# Fitting a minibinder to YhcF

Our target was YhcF, a GntR-family DNA-binding transcriptional regulator from Actinomycetes.

Target sequence: MPRTVHAKGARVILNIDLNSEVPIYQQLRDQIVHAVASGELREGSSLPATRQLGADLGVNFHTVNKAYDLLRREGLLRLNRKTGAVIQRDPASGPPHPAFYPEWEARMGVLLAEAIAHGVEPDQIIERCRDQLGSLRGAEKGRGT

Starting minibinder, 73 residues: GEEEIQEEYEAALNYYDILEQMLKNAQSEAERREFRDLLKELLADIREHLAKKGPNPQFEELERAAEALLAAQ

This is the structural model for those sequences.
């Protein structure tokens, strides 16, 4: 059931599926990443208090904390004693730390191997990636030529 | 005012909740040291609040929780 939650300076819609095999903390982490990529959350946006977000979503606040810790380890969230969990960076914050690429490319390689193993043609993989990027970036021109 | 004090408490509680979980799940001594140091800073902030603003049961309870968490480390 979709839930609308408020971050300071932003409104974020979260869609937690309690029936999914994907752990709730992973769903939450993924959707916050999506919100940063799409511009709904920006560098400096504070996320809700973990107890408030847990109550809003109907989940234990330790689950929310686990999602926040993942984001912190990935460099997308920092801690602030006054405001709590704060978005560390967004697409306008400049290039990623060089250490981002090796880990991200390893994960991407697993996804690509899965697609190839299931018989997806390379050109279809590329086209589906273009579609996904288009949905994240809105009006950004993502054409190859 | 009392609204400002309540907001300060809720911020401190949120920060404590985050640190408690991160200490619980810390994966290295360097990480444990980092979070323990942040918890010490939070405790100092709580004590400073109590010294400047006077007794407050919520802050006193949080002080005890932070002290207990540090002692367990």
């Amino acid at each position: 059931m979709p839930r609308t939650v408020h971050a300071k300076g932003a409104r974020v819609i979260l869609n937690i599926d309690l029936n999914s095999e994907v752990p709730i903390y992973q769903q939450l982490r993924d959707q916050i990443v999506h919100a940063v990529a799409s511009g709904e959350l920006r560098e400096g946006s504070s996320l809700p208090a973990t107890r408030q977000l847990g109550a809003d979503l109907g989940v234990n606040f330790h689950t929310v904390n686990k999602a926040y810790d993942l984001l912190r380890r990935e460099g997308l969230l920092r801690l602030n004693r006054k405001t709590g969990a704060v978005i560390q960076r967004d697409p306008a914050s400049g290039p990623p730390h060089p250490a981002f690429y090796p880990e991200w490319e390893a994960r991407m390689g697993v996804l690509l191997a899965e697609a190839i193993a299931h018989g997806v043609e390379p050109d279809q993989i590329i086209e589906r990636c273009r579609d996904q990027l288009g949905s994240l970036r809105g009006a950004e021109k993502g054409r190859g030529t | 005012g009392e609204e400002e004090i309540q907001e300060e408490y809720e911020a401190a509680l949120n920060y404590y909740d985050i640190l408690e979980q991160m200490l619980k799940n810390a994966q290295s001594e360097a990480e444990r040291r980092e979070f323990r140091d942040l918890l010490k800073e939070l405790l100092a902030d709580i004590r400073e609040h109590l010294a400047k603003k006077g007794p407050n049961p919520q802050f006193e309870e949080l002080e005890r929780a932070a002290e207990a968490l540090l002692a367990a480390q």

The site combined helical residues of the target, including T50, R51, N65, D69, R72 and R73, with a stretch of strand and loop around L79 and R81. The binder laid its first helix across this surface, while its second helix offered acidic side chains to the target's arginines. All structures and effects on binding here were a prediction model's presumably reasonable guesses, not measurements.

## The first helix, from target R51 to L79

We began with L13Y, which our model suggested would hinder recognition of the target. The binder's leucine had rested against target R51, but the tyrosine variant could not be placed reliably, so no contacts explained the loss. The starting design remained the running best.

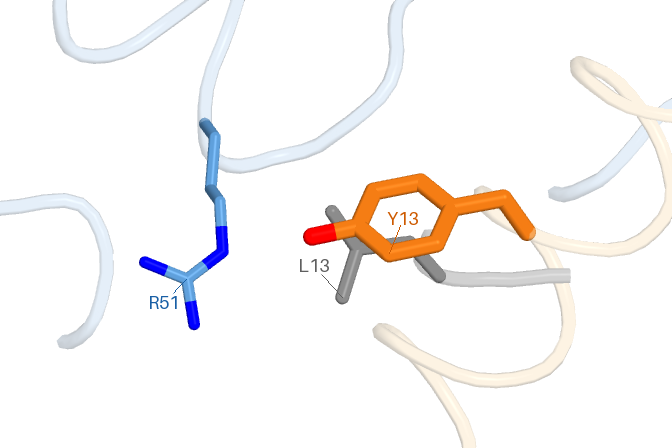
L13Y beside target R51, with the old side chain in gray, the new one in orange and target residues in blue. These views use one predicted model apiece and draw its polar contacts as dashes; some don't hold up in repeat predictions, and the text doesn't count them.

The M22H + E41Q mutant was predicted to bind less avidly than the running best. Binder M22 had lain against target D69, R72 and L79, and binder E41 had formed a salt bridge with target R81. No trustworthy pose emerged for the mutant. Added polarity at 22 or lost charge at 41 might have been responsible, and we kept neither replacement.

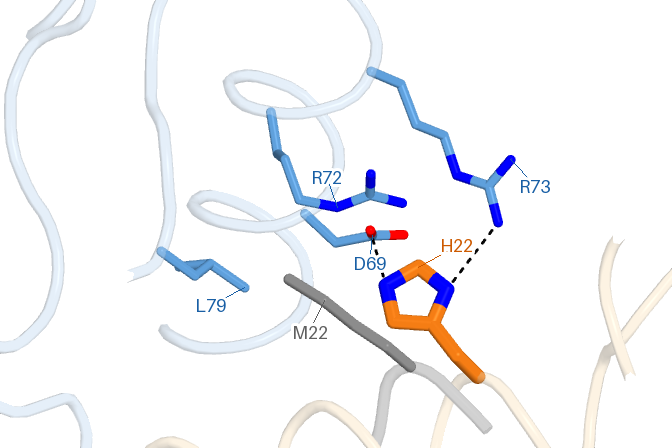
M22H among target D69, R72, R73 and L79.

There was reason to expect that A11W would weaken binding. The alanine had only grazed target R81 and K82. Perhaps tryptophan was too bulky beside that loop, although its placement was too uncertain to tell. Alanine stayed.

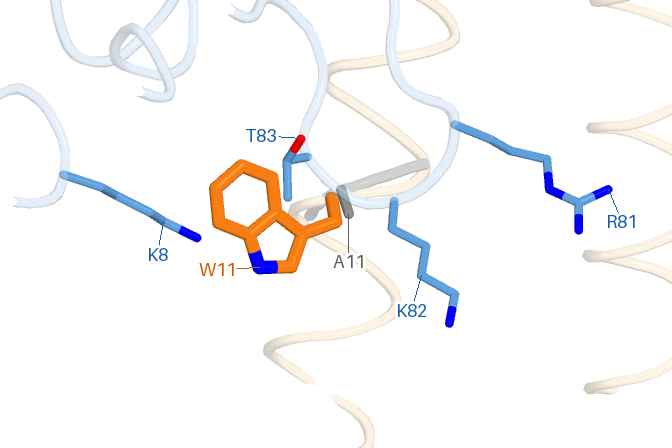
A11W near target R81, K82 and T83.

Our model suggested that M22F greatly enhanced recognition. Phenylalanine met the same target residues as methionine, D69, R72 and L79, and its rigid, flat, nonpolar ring plausibly suited that space better. Nearby, binder I18 gained contact with target Y68, and binder Q21 traded a hydrogen bond to target H62 for packing against D69. This became the running best.

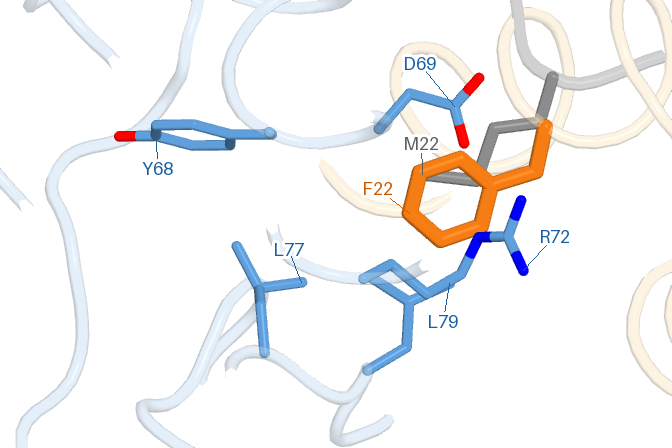
M22F surrounded by target Y68, D69, R72, L77 and L79.

## Target R81 and the middle of the site

The D45E + A66V mutant was expected to bind more avidly than the running best. Glutamate, longer by one carbon, preserved the salt bridge to target R81. That arginine also gained contact with binder L42 while losing its bridge to binder E41. Binder position 66, in the third helix, had no lasting contact with the target before or after. We could not apportion the credit, and both replacements went forward.

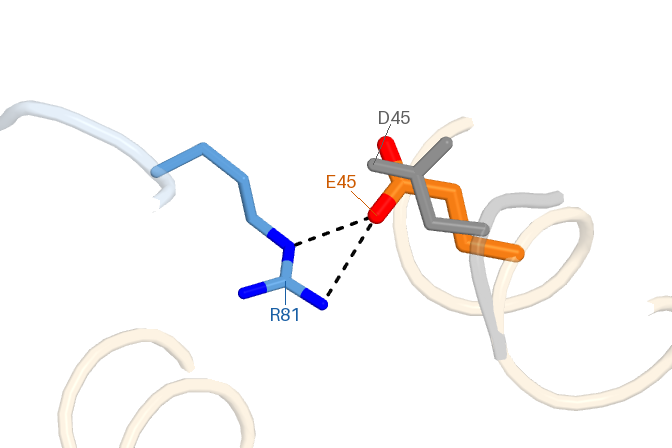
D45E next to target R81.

For I18A + E45A, there was reason to expect much weaker binding. Binder I18 had touched target T50, Y68 and L79, whereas alanine reached only L79. At binder position 45, the salt bridge to target R81 disappeared. A hollow left in the middle of the interface was a plausible cause, though the two effects were not separated. The pair was dropped.

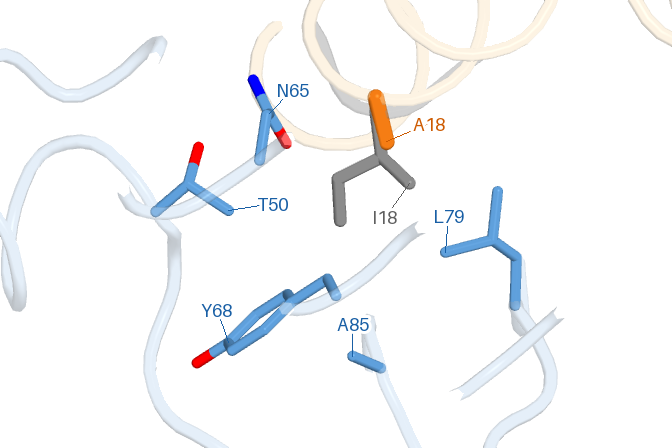
I18A with target T50, N65, Y68, L79 and A85.

According to our model, Q21Y enhanced recognition. Like the glutamine, tyrosine lay along target N65, K66 and D69, and neighboring binder F22 now reached target Y68. The broad ring probably covered this helical surface more fully. Q21Y joined the running best.

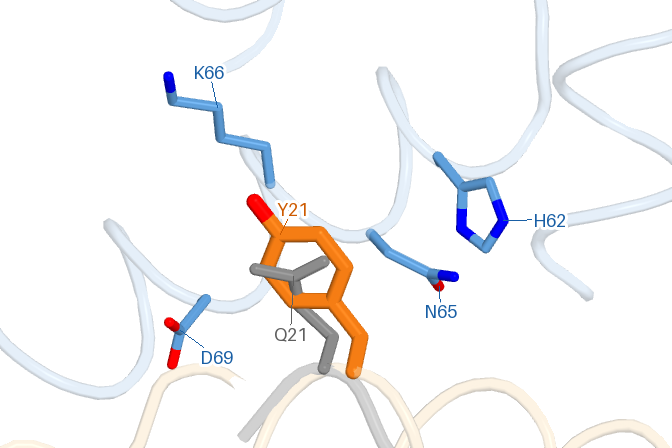
Q21Y alongside target H62, N65, K66 and D69.

## The polar edges of the site

The N14R + E31D mutant was predicted to bind less avidly than the running best. At binder position 14, arginine still touched target A49, but its hydrogen bond went to the backbone of target K82 instead of T50, and binder L13 lost contact with target R51. Binder E31 had bridged target R72 and R73, while the shorter aspartate held only R72. Either change could have been costly, and neither was retained.

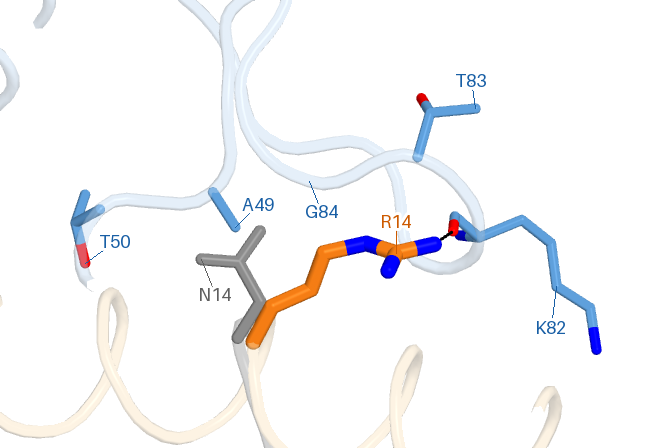
N14R near target A49, T50 and K82.

We had reason to expect that A26M would make binding weaker. This alanine in a binder loop had brushed target R73. Methionine found no steady partner, and binder E31 lost its salt bridge to R73, so the larger side chain may have disturbed its surroundings without adding anything. We kept alanine.

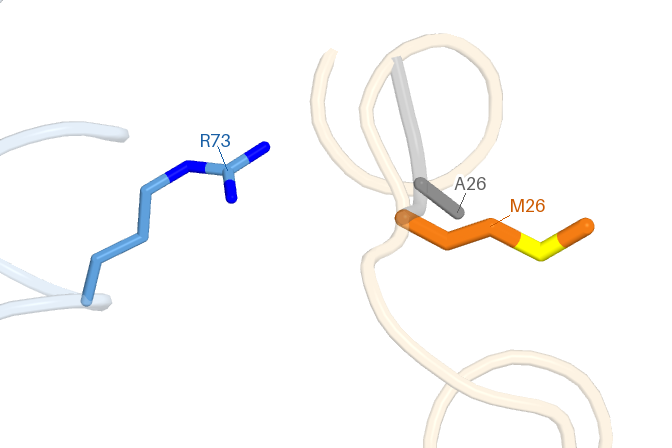
A26M and target R73.

Our model suggested that Q27D left recognition about the same. The binder's glutamine had packed against target R73 and hydrogen-bonded to it. Aspartate made a salt bridge there instead, but binder E31 lost its own. One acid apparently just displaced another, and the running best stood.

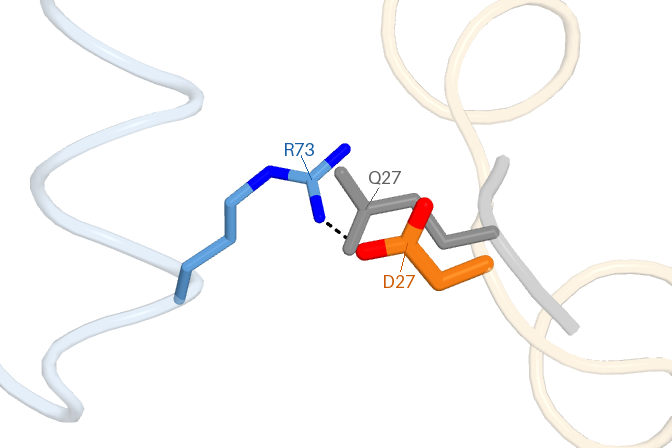
Q27D beside target R73.

The E45V mutant was expected to bind much as the running best did. Valine still leaned on target R81, although the salt bridge was gone, as was the contact between binder L42 and that arginine. The charge at 45 therefore seemed dispensable, at least while some packing remained. With no advantage predicted, glutamate stayed.

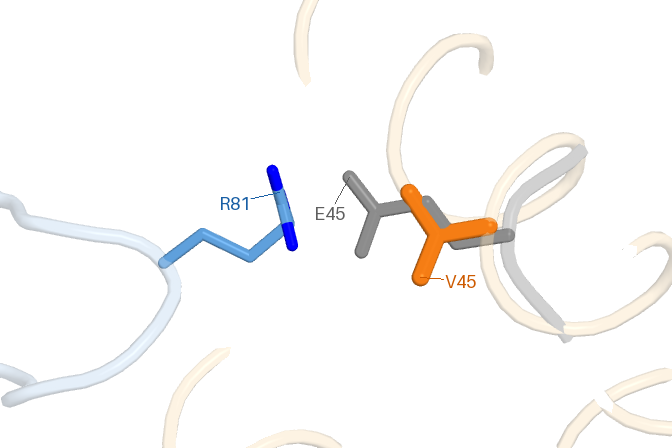
E45V beside target R81.

There was reason to expect that N25D + E31Y would make binding far weaker. Binder N25 had made a backbone hydrogen bond to target R73. Aspartate formed a salt bridge with R73, but also put its negative charge close to target D69. Meanwhile, tyrosine at 31 gave up the bridges to target R72 and R73, scarcely reaching R72, and binder Q27 lost its hold on R73. Repulsion and a dismantled polar network may both have contributed, and we set the pair aside.

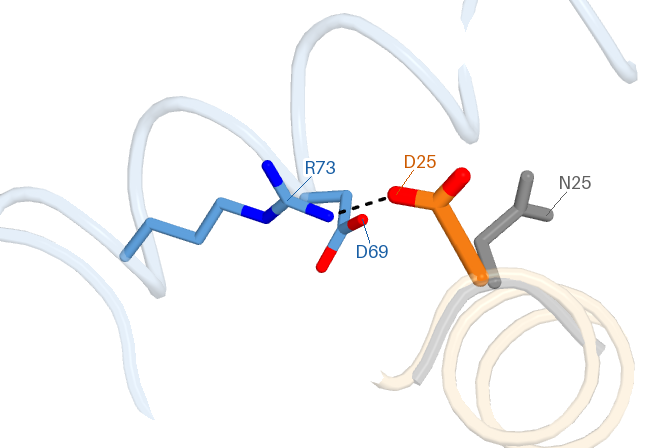
N25D with target D69 and R73.

## Along the target's helices and strands

Our model suggested that N14D + Y21F hindered recognition. The contacts did not show why: binder position 14 still touched target A49 and hydrogen-bonded to the T50 backbone, and position 21 still covered target N65, K66 and D69. The new charge or the missing hydroxyl might have mattered. Neither replacement went forward.

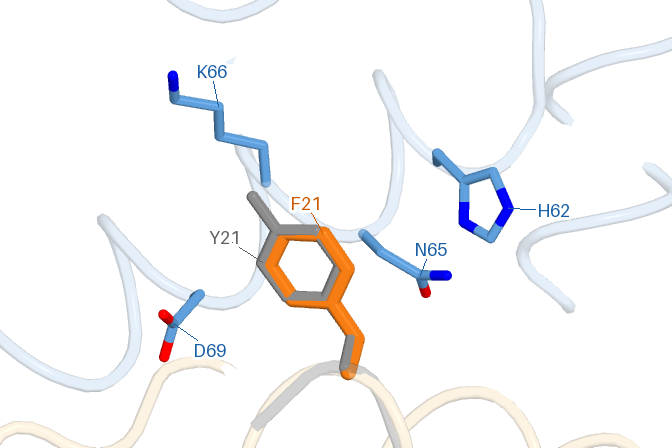
Y21F alongside target H62, N65, K66 and D69.

The Q27E mutant was expected to bind about as avidly as the running best. Glutamate kept the glutamine's packing against target R73 and exchanged the hydrogen bond for a salt bridge, while binder E31 lost its bridge to that arginine. As with aspartate, the two acids seemed to compete for one partner. We kept glutamine.

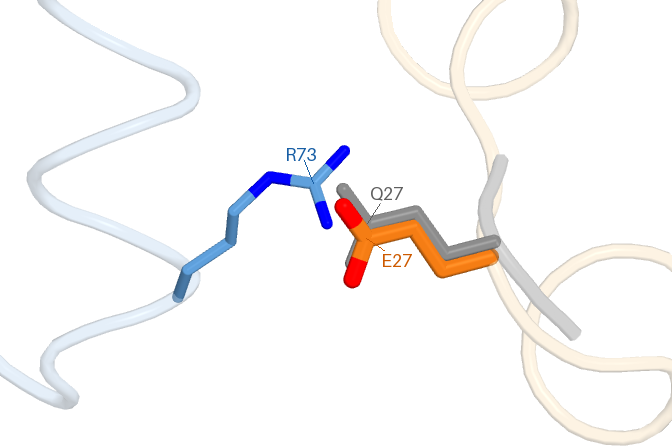
Q27E beside target R73.

There was reason to expect that F35Y would make binding weaker. This ring on the binder's second helix kept its packing against target R72 and added a hydrogen bond to it, so the contacts alone did not explain the result. A hydroxyl must shed water to enter an interface, and perhaps the new bond did not repay that cost. Phenylalanine stayed.

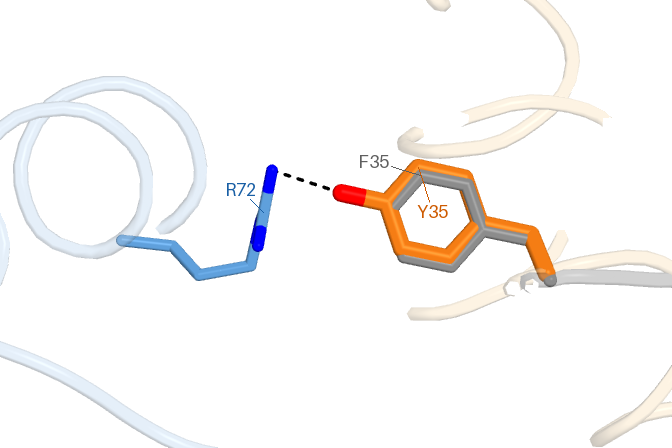
F35Y next to target R72.

Our model suggested that D17Y hindered recognition. Both side chains lay against target R51 and F61, but tyrosine could not make the aspartate's salt bridge to R51, and binder L13 also lost touch with that arginine. The negative charge probably helped hold this end of the first helix in place. Aspartate was retained.

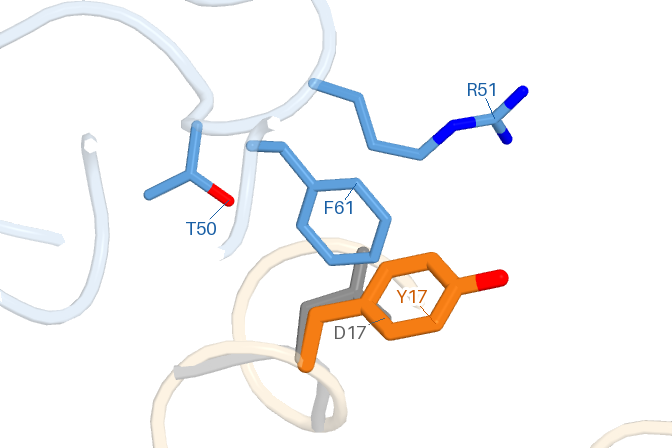
D17Y with target T50, R51 and F61.

The I18F + E45A mutant was predicted to bind far less avidly than the running best. Isoleucine had contacted target T50 and L79, and phenylalanine reached Y68, G84 and A85 as well, but binder L19 came away from target L79. Alanine at 45 lost the salt bridge and only skimmed target R81. The extra contacts at 18 may have reflected crowding. Since both replacements at 18 came with E45A, however, that alanine could also have driven both losses. The pair was dropped.

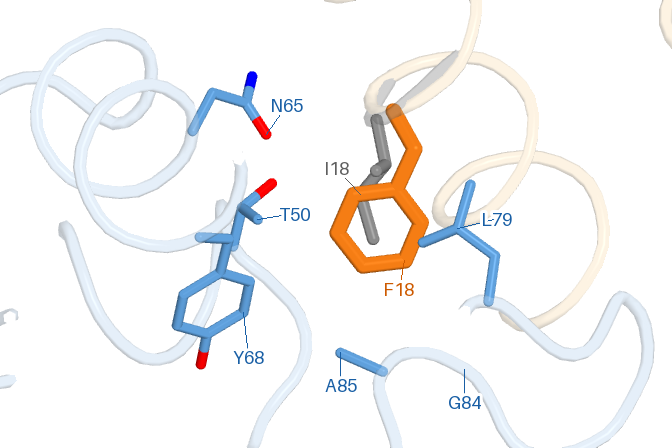
I18F among target T50, Y68, L79, G84 and A85.

## The whole interface

The best design overall carried Q21Y + F22 in its first helix, the latter from M22F, together with D45E + A66V. It was predicted to bind far better than the start, and its interface was modelled with confidence.

Final sequence: GEEEIQEEYEAALNYYDILEYFLKNAQSEAERREFRDLLKELLAEIREHLAKKGPNPQFEELERAVEALLAAQ

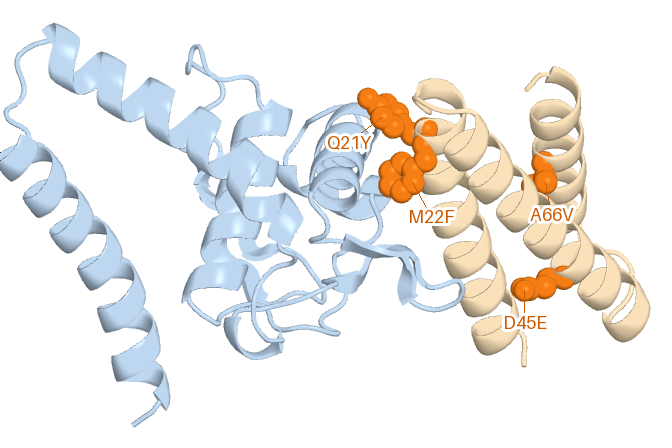
The final complex, with the target in pale blue, the binder in pale orange and the side chains that differ from the start as orange spheres.

So what did this target want from a binder? The predictions favored two neighboring rings on the first helix: phenylalanine at 22, against target Y68, D69, R72 and L79, and tyrosine at 21, along target N65, K66 and D69. Beside them, a medium-sized hydrophobic residue, isoleucine, seemed to suit position 18, although that evidence came only from paired replacements. Toward target T50 and R51, they favored leucine at 13, an acid at 17 and, again judging from pairs, a neutral asparagine at 14.

On the binder's second helix, the favored arrangement had a glutamate at 31, long enough to reach both target R72 and R73, and a ring without a hydroxyl at 35. Position 45 accepted either glutamate or valine against target R81.

The predictions argued against added bulk at binder positions 11, 13 and 26 and, less certainly, against histidine at 22, alanine at 45 and an acid at 25 close to target D69. An acid at 27 brought no predicted benefit, apparently because its salt bridge came at the expense of one already there.